Fitting a nanobody to a DUF3872 domain-containing protein

How can a binder cover exposed hydrophobic side chains while satisfying the charges around them? This site on a bacterial DUF3872 domain-containing protein poses that problem, with phenylalanine, valine and proline lying among acidic and basic residues. All structures and binding outcomes here come from computation, and none has been measured.

Target sequence: MKSKSTFIAFAILILFFGAQCQKEFTVPEELIGVWVTDDPKYVDHPFEIKKDTLIFEQGLGYFDFDVFPIVDLEKMDEDGNTLYIIHYLIRAGRKFEFSFYYTPTEGGVIRFKNQPEMKWTKKKS

Starting nanobody: EVQLVESGGGLVQAGESLRLSCAASGSGLDIQAAGWYRQPPGKQREGVAAITSSDRIRYAESVKGRFAISKANAKNTVYLQMNSLRPEDTAVYYCKVATRLDEYWGQGTQVTVSS

Structure prediction before any mutation:
């Protein structure tokens, strides 16, 4: 059985099932907080995860905090790593994804898939 | 619908202080972030100070140490304390409030600092 062909067929069937109802979700307490990094490129870009809200500092030189509603959350295991996918809305109602790996050690560590060497930790109160 | 009422602007001499207030009205407000922006004469609007619901604060470099942003959550009000005012602080000051779903802007209050 060819896994790629099976995935394509399942994707088509998943789209058919994807017409089903809304999901209920709960943002895990381990994710809630302000997340910071020591990387010089991103030290000014903390993000905050709340029960129903994401808050970002966008871009170098941007002043604003961007506020977005969370509308879904997925949790998956990938080769022993926890992957979270947070679905959120931007203005005009378009849906975006915020994806990261989470490691529970040392009060929690977030790492992004496309920047796995950059460590994000919770800011202490 | 959310409405913002700004107050506290006016004409002052250099070195004096003003306190701006931005009161948000509306039921069920869920304010996640708020800030102050200013538009100097003939220039683009620029950020001055911002605060989140978790008290994360940012200031423009030109106002650090002179301005202080704060909030009173029970009153849905955001404040900007402006000390040691300079003529270059002359601008229309706007408040912005962000909820989960939308952003709201005040109509602006004039601050004029004479030398």
């Amino acid at each position: 059985m060819k896994s790629k062909s099976t995935f394509i067929a399942f994707a088509i069937l998943i789209l058919f099932f994807g017409a089903q109802c809304q999901k209920e979700f709960t943002v895990p307490e381990e994710l809630i907080g302000v997340w910071v990094t020591d990387d010089p490129k991103y030290v000014d870009h903390p993000f905050e995860i709340k029960k129903d809200t994401l808050i970002f500092e966008q871009g170098l030189g941007y002043f604003d905090f961007d506020v977005f509603p969370i509308v879904d959350l997925e949790k998956m295991d990938e080769d022993g790593n926890t992957l979270y996918i947070i679905h959120y809305l931007i203005r005009a109602g378009r849906k975006f994804e915020f994806s990261f790996y989470y490691t529970p050690t040392e009060g929690g560590v977030i790492r992004f898939k496309n920047q796995p060497e950059m460590k994000w930790t919770k800011k202490k109160s | 619908e959310v409405q913002l009422v700004e107050s506290g602007g006016g004409l002052v001499q250099a070195g004096e202080s003003l306190r701006l207030s931005c009161a948000a009205s509306g039921s069920g407000l869920d304010i996640q972030a708020a800030g102050w922006y200013r538009q100097p004469p003939g220039k683009q609007r620029e950020g001055v100070a911002a605060i989140t619901s978790s008290d994360r604060i940012r200031y423009a470099e030109s106002v650090k140490g002179r301005f202080a942003i704060s909030k009173a959550n029970a009153k849905n009000t955001v404040y900007l304390q402006m000390n040691s005012l300079r003529p270059e602080d002359t601008a229309v000051y706007y408040c912005k409030v962000a909820t989960r779903l939308d952003e709201y802007w005040g109509q602006g209050t004039q601050v004029t600092v004479s030398s």

Numbering runs sequentially along each chain, without an antibody scheme. Initially, the binder's CDR1 loop lies near target K50 and V67, CDR2 covers target F63 and F65, and CDR3 reaches target D52, P69 and R91. Each round modifies the parent, the best design so far, and changes carry forward only where stated.

Round 1. Problem: Binder A98 in CDR3 rests against target V67. What follows from A to S at position 98? Solution: Predicted binding is essentially unchanged. Serine keeps that contact, suggesting room for a hydroxyl.

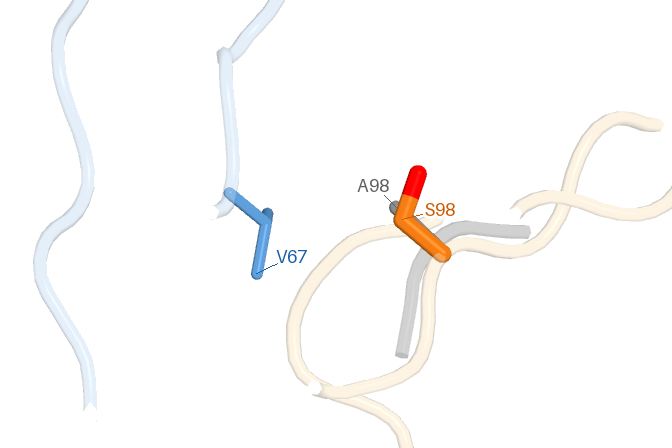
A to S at position 98 beside target V67, with the old side chain gray, the new one orange and the target blue. Here and below, any dashes link polar atoms that lie close in one sampled model; the discussion ignores those that don't recur across predictions.

Round 2. Problem: In CDR2, T52 touches target F65, S53 hydrogen-bonds to target K50 and Y59 grazes target F63, while CDR3's L101 meets target P69. What about T to V at position 52, S to T at 53, Y to F at 59 and L to V at 101? Solution: The set is predicted to be tolerated, without gain. Binder V52 and T53 reach target E57, and the latter also meets target V34 and I55, but the K50 bond and position 101's contact disappear. Gains and losses may cancel.

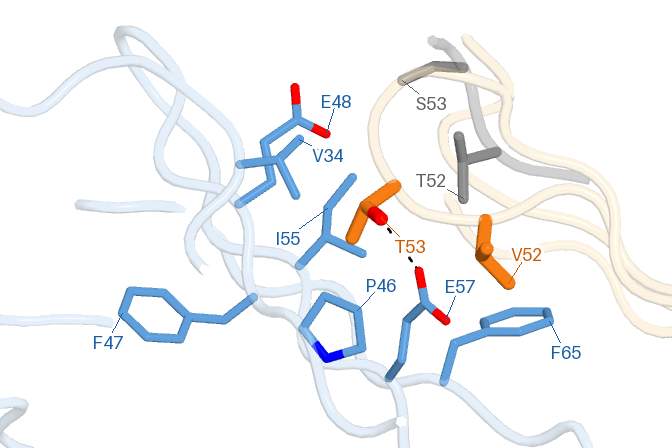
S to T at position 53 and T to V at 52 near target I55, E57 and F65, with the old binder overlaid on the new pose.

Round 3. Problem: CDR3's R100 forms a salt bridge and a backbone hydrogen bond with target D52, and lies against target T53 and P69. How does R to L at position 100 fare? Solution: Predicted affinity falls sharply. No reliable pose emerges, plausibly because leucine can make neither polar interaction.

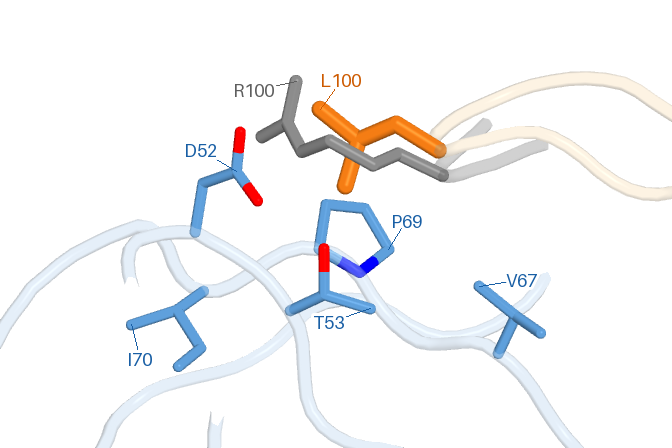
R to L at position 100, with target D52, T53 and P69.

Round 4. Problem: At that same contact with target D52 and P69, what does R to F at position 100 do? Solution: Predicted binding is much weaker, and the binder's placement is uncertain. An aromatic ring offers packing surface but apparently cannot replace the positive charge.

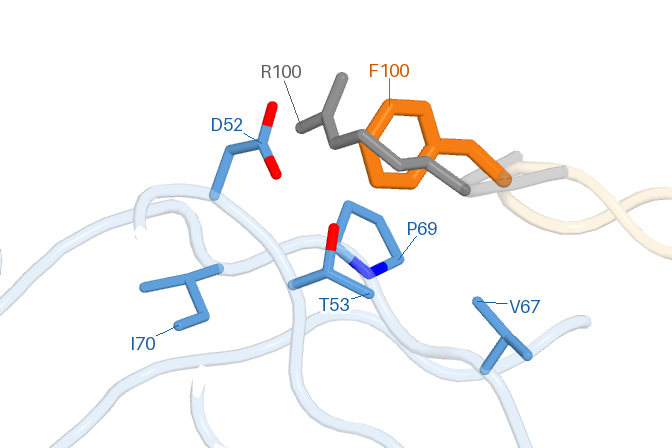
R to F at position 100, with target D52, P69 and I70.

Round 5. Problem: Binder A33 in CDR1 and T52 touch target F65, and binder L101 touches target P69. What comes of A to Q at position 33, T to S at 52 and L to M at 101? Solution: The calculation strongly disfavors them. Those contacts persist and the glutamine bonds to target D64, but binder A98 leaves target V67 and binder E103 approaches the like-charged D64. The longer glutamine may disturb the fit, though its effect is not isolated.

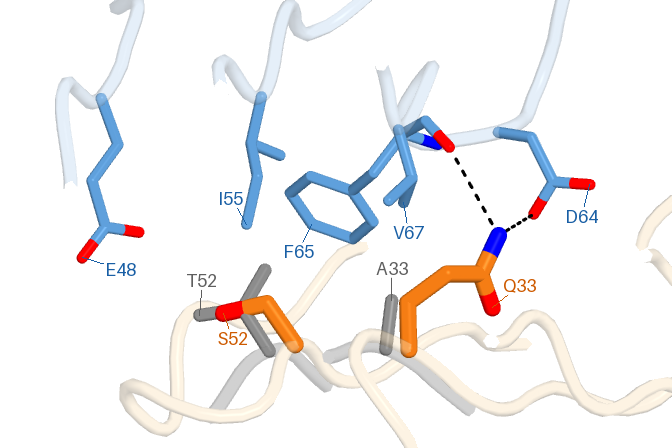
A to Q at position 33 and T to S at 52, near target D64, F65 and V67.

Round 6. Problem: CDR1's Q32 bonds to target K50 and touches target T53 and V67, CDR2's R56 pairs with target E57, and CDR3's T99 skims V67. What happens with Q to D at position 32, R to H at 56 and T to L at 99? Solution: Predicted binding is greatly reduced. The aspartate pairs with K50, the histidine meets target P46 and F65, and the leucine finds no lasting partner. Losing the E57 salt bridge may contribute.

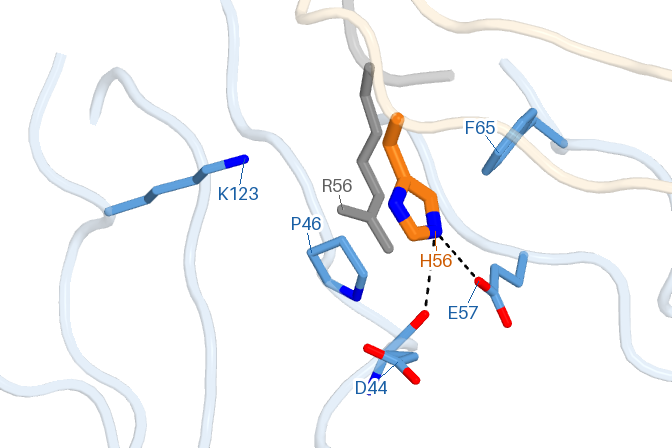
R to H at position 56, with target P46, E57 and F65.

Round 7. Problem: Binder T99 only brushes target V67. What is the effect of T to F at position 99? Solution: It is predicted to be very damaging, leaving no dependable pose. Direct contacts do not explain this, though a bulky ring might distort CDR3.

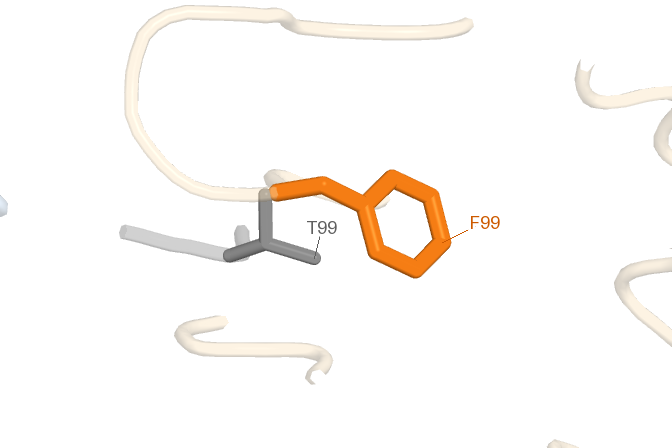
T to F at position 99, with no target residue near enough to draw.

Round 8. Problem: Binder T52, S54, R56 and R100 engage target F65, E48, E57 and D52, respectively. What about T to Y at position 52, S to Y at 54, R to V at 56 and R to L at 100? Solution: Predicted affinity drops steeply, and the complex cannot be placed reliably. Both arginine charges are gone, and round 3 suggests that the leucine alone could suffice.

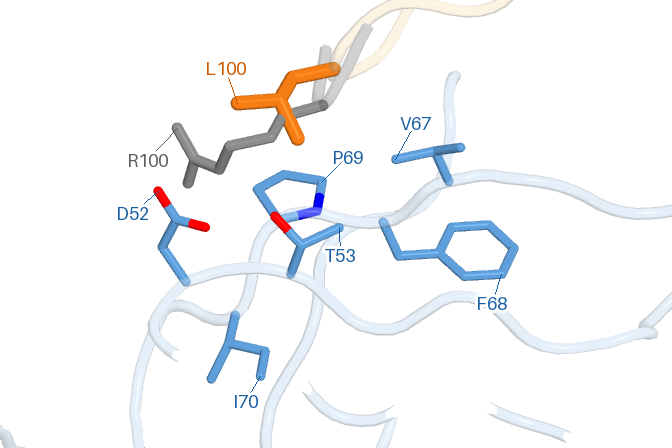
R to L at position 100, near target D52, F68 and P69.

Round 9. Problem: Binder T52 leans on target F65. Does T to A at position 52 matter? Solution: Predicted binding stays about level. Alanine still reaches F65, so the threonine hydroxyl seems dispensable.

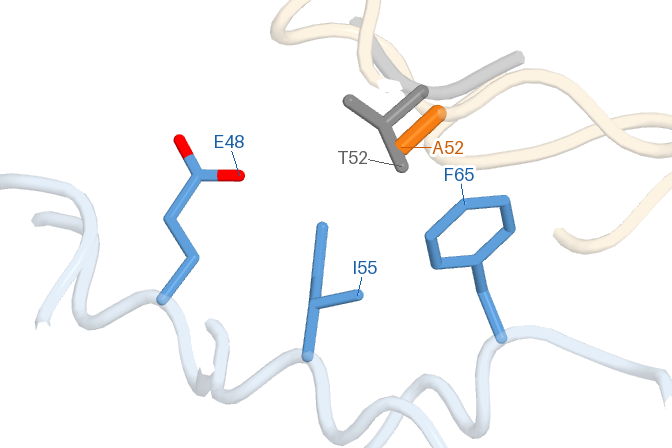
T to A at position 52, with target E48, I55 and F65.

Round 10. Problem: Binder Q32 and S53 both bond to target K50, while binder R100 pairs with target D52. What results from Q to E at position 32, S to K at 53 and R to K at 100? Solution: Predicted binding is weaker. The glutamate pairs with K50, but binder K53 brings a like charge beside it. Binder K100 retains the D52 salt bridge without the backbone bond. Either drawback could contribute.

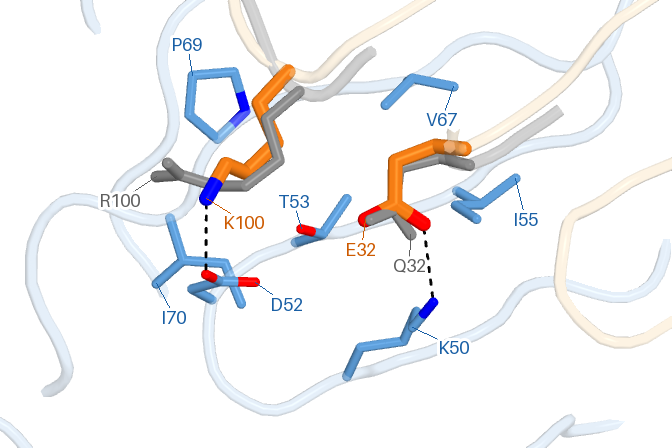
R to K at position 100 and Q to E at 32, with target K50, D52 and P69.

Round 11. Problem: CDR3's D102 hardly contacts target R91. How does D to P at position 102 fare? Solution: Predicted affinity falls a long way. Proline makes no stable contact, and the contacts offer little explanation. Its rigid backbone may not suit the loop.

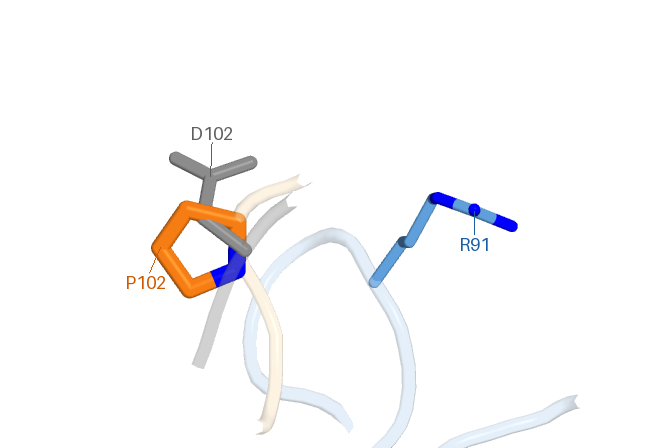
D to P at position 102, beside target R91.

Round 12. Problem: CDR3's E103 pairs with target R91 but sits near the acidic target D66. What does E to D at position 103 do? Solution: Predicted binding is improved, and this design becomes the parent. Aspartate keeps the salt bridge and packs against R91, while the backbone of binder T99 gains a bond to that arginine. The shorter acid probably eases repulsion from D66.

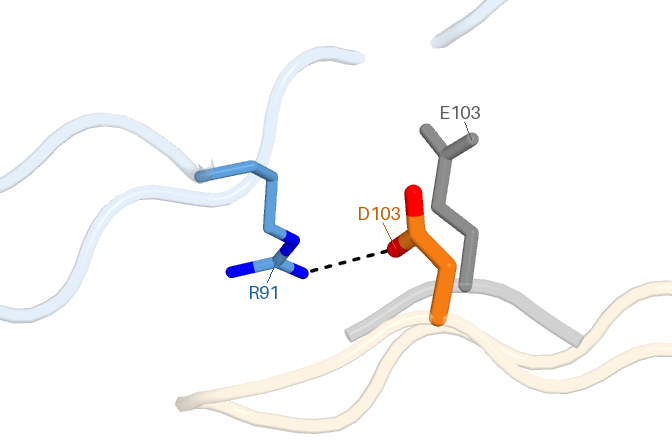
E to D at position 103, beside target R91.

Round 13. Problem: CDR2's A50 and T52 cover target F65, A50 also meets target F63, binder S54 bonds to target E48, and binder D102 grazes target R91. What follows from A to P at position 50, T to S at 52, S to D at 54 and D to E at 102? Solution: The calculation disfavors the set. Binder D54 now faces the like-charged E48, and binder R58 loses its packing on both phenylalanines, either of which may be costly.

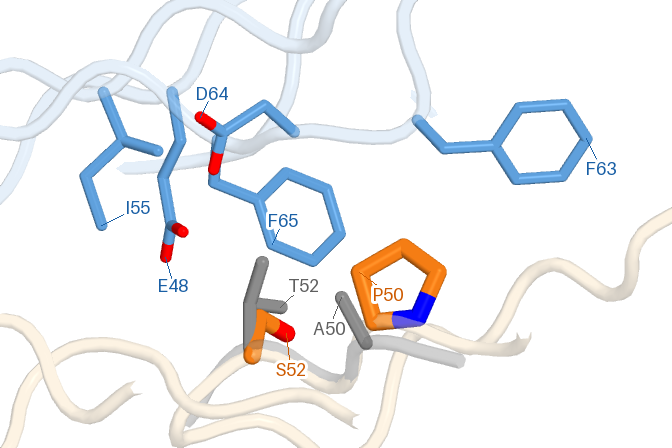
A to P at position 50 and T to S at 52, with target E48, F63 and F65.

Round 14. Problem: Binder S54 bonds to target E48, binder I57 skims target F65, and binder L101 and D103 engage target P69 and R91. What about S to K at position 54, I to Y at 57, L to N at 101 and D to R at 103? Solution: Predicted binding is far weaker, with no trustworthy pose. Reversing the charge opposite R91 is a likely contributor, though not tested alone.

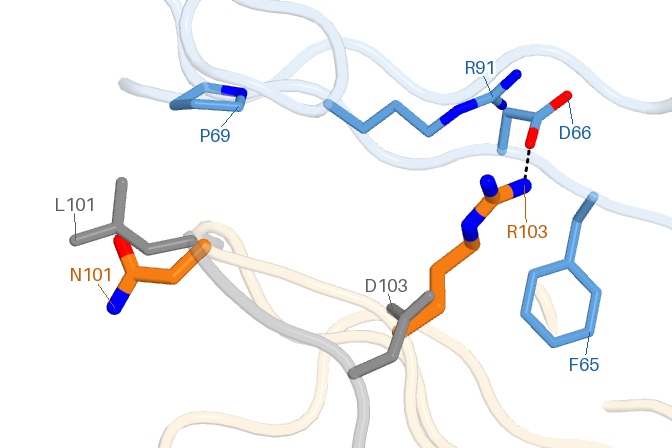
D to R at position 103 and L to N at 101, with target D66, P69 and R91.

Round 15. Problem: Binder A33 now only grazes target F65 and V67. In CDR2, S53 bonds to target K50, D55 has no regular partner, and R58 pairs with target E57 while covering target F63 and F65. What comes of A to V at position 33, S to D at 53, D to G at 55 and R to N at 58? Solution: Predicted affinity rises, and all four changes enter the parent. Valine packs against F65 and V67, aspartate forms a salt bridge with K50, and glycine stays out of contact. Asparagine gives up E57 but bonds to the F63 backbone and still touches both rings. Fuller hydrophobic coverage may help, although no single change can be credited.

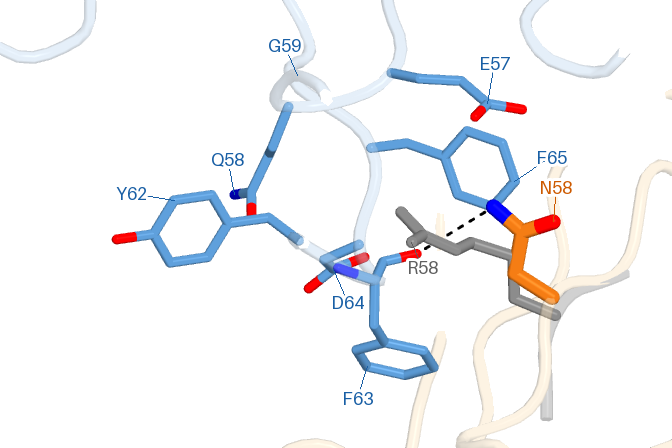
R to N at position 58, with target E57, F63 and F65.

Round 16. Problem: Binder Q32 bonds to target K50, binder R56 pairs with target E48 and E57, and binder A98 touches target V67. What happens with Q to L at position 32, R to K at 56 and A to M at 98? Solution: The calculation favors the trio, making a new parent. Leucine lies against target K50, T53 and V67, and methionine also meets V67. Lysine keeps the E57 bridge and bonds to the backbone of target D44. Larger nonpolar side chains around V67 may outweigh the lost bridges to E48 and between binder K96 and target D64.

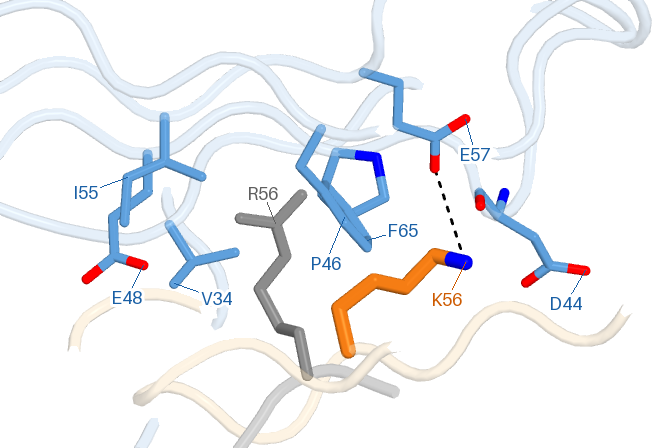
R to K at position 56, with target D44, P46, E57 and F65.

Round 17. Problem: Binder S54, N58 and R100 hydrogen-bond to target E48, F63 and D52, respectively. How do S to F at position 54, N to Y at 58 and R to Y at 100 fare? Solution: Predicted binding is severely reduced, and no convincing pose forms. Losing the arginine may be enough, as in rounds 3 and 4.

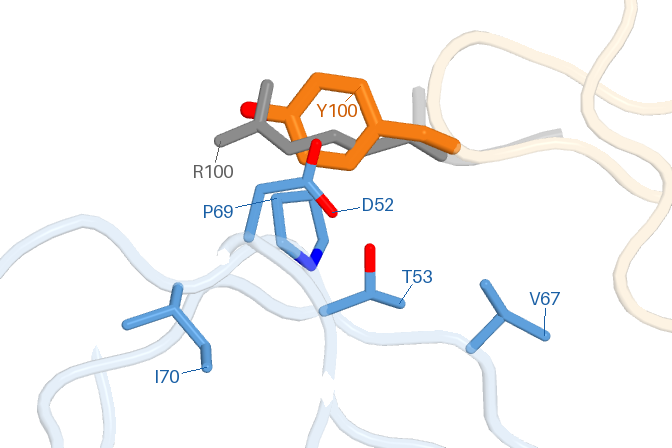
R to Y at position 100, with target D52, P69 and I70.

Round 18. Problem: Binder D53 pairs with target K50 while lying near target E48. What does D to S at position 53 do? Solution: Predicted affinity hardly moves, so the parent keeps aspartate. Serine only brushes those residues, suggesting that the lost attraction and the relieved repulsion roughly balance.

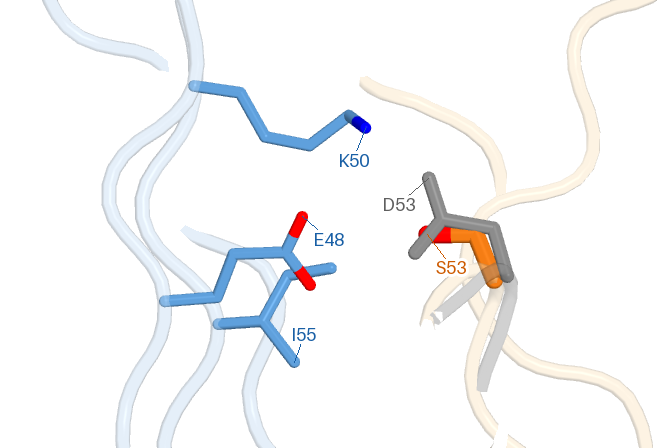
D to S at position 53, with target E48, K50 and I55.

Round 19. Problem: Binder T52 touches target F65, binder R100 pairs with target D52, and the backbone of binder T99 bonds to target R91, which binder D102 grazes. What about T to Y at position 52, T to V at 99, R to N at 100 and D to E at 102? Solution: Together they are predicted to be highly damaging. The pose is unresolved, and the missing charge opposite D52 is again a plausible cause.

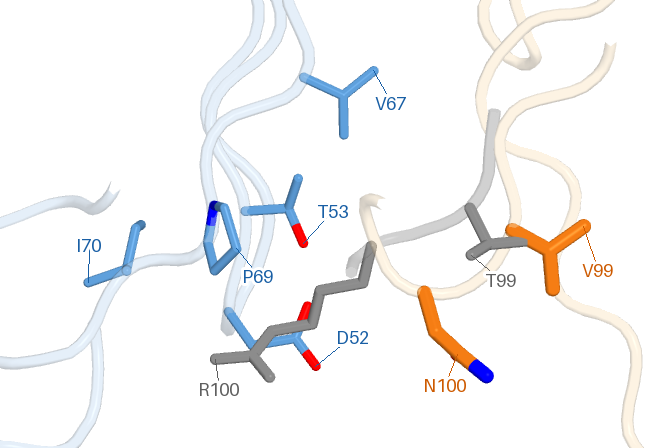
R to N at position 100 and T to V at 99, overlaid on the earlier design's pose near target D52, V67 and P69.

The best design is the parent from round 16, which also carries the changes of rounds 12 and 15. Its predicted binding is far stronger than the starting nanobody's, and its interface is modelled with confidence.

Final sequence: EVQLVESGGGLVQAGESLRLSCAASGSGLDILVAGWYRQPPGKQREGVAAITDSGKINYAESVKGRFAISKANAKNTVYLQMNSLRPEDTAVYYCKVMTRLDDYWGQGTQVTVSS

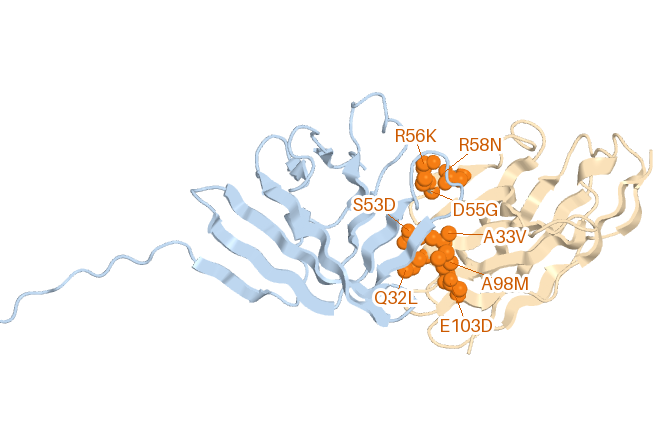
The final complex, with the target pale blue, the binder pale orange and side chains that differ from the start as orange spheres.

The predictions favor a binder that covers target F63, F65, V67 and P69 with largely nonpolar surface, supplied here by L32, V33, Y37, A50, M98 and L101, with a small residue at position 52. Binder S54 and N58 add hydrogen bonds. Several of these choices arrive in groups or are never varied alone, so their individual worth is uncertain.

Around that patch, the calculation favors matched charges: arginine at position 100 for target D52, the shorter acid at 103 for target R91, and a basic residue at 56 for target E57. Position 53 accepts serine or aspartate. The predictions argue most clearly against hydrophobic replacements at 100, a bulky ring at 99 and proline at 102, and more tentatively against placing like charges opposite target E48, K50 or R91 without a compensating partner.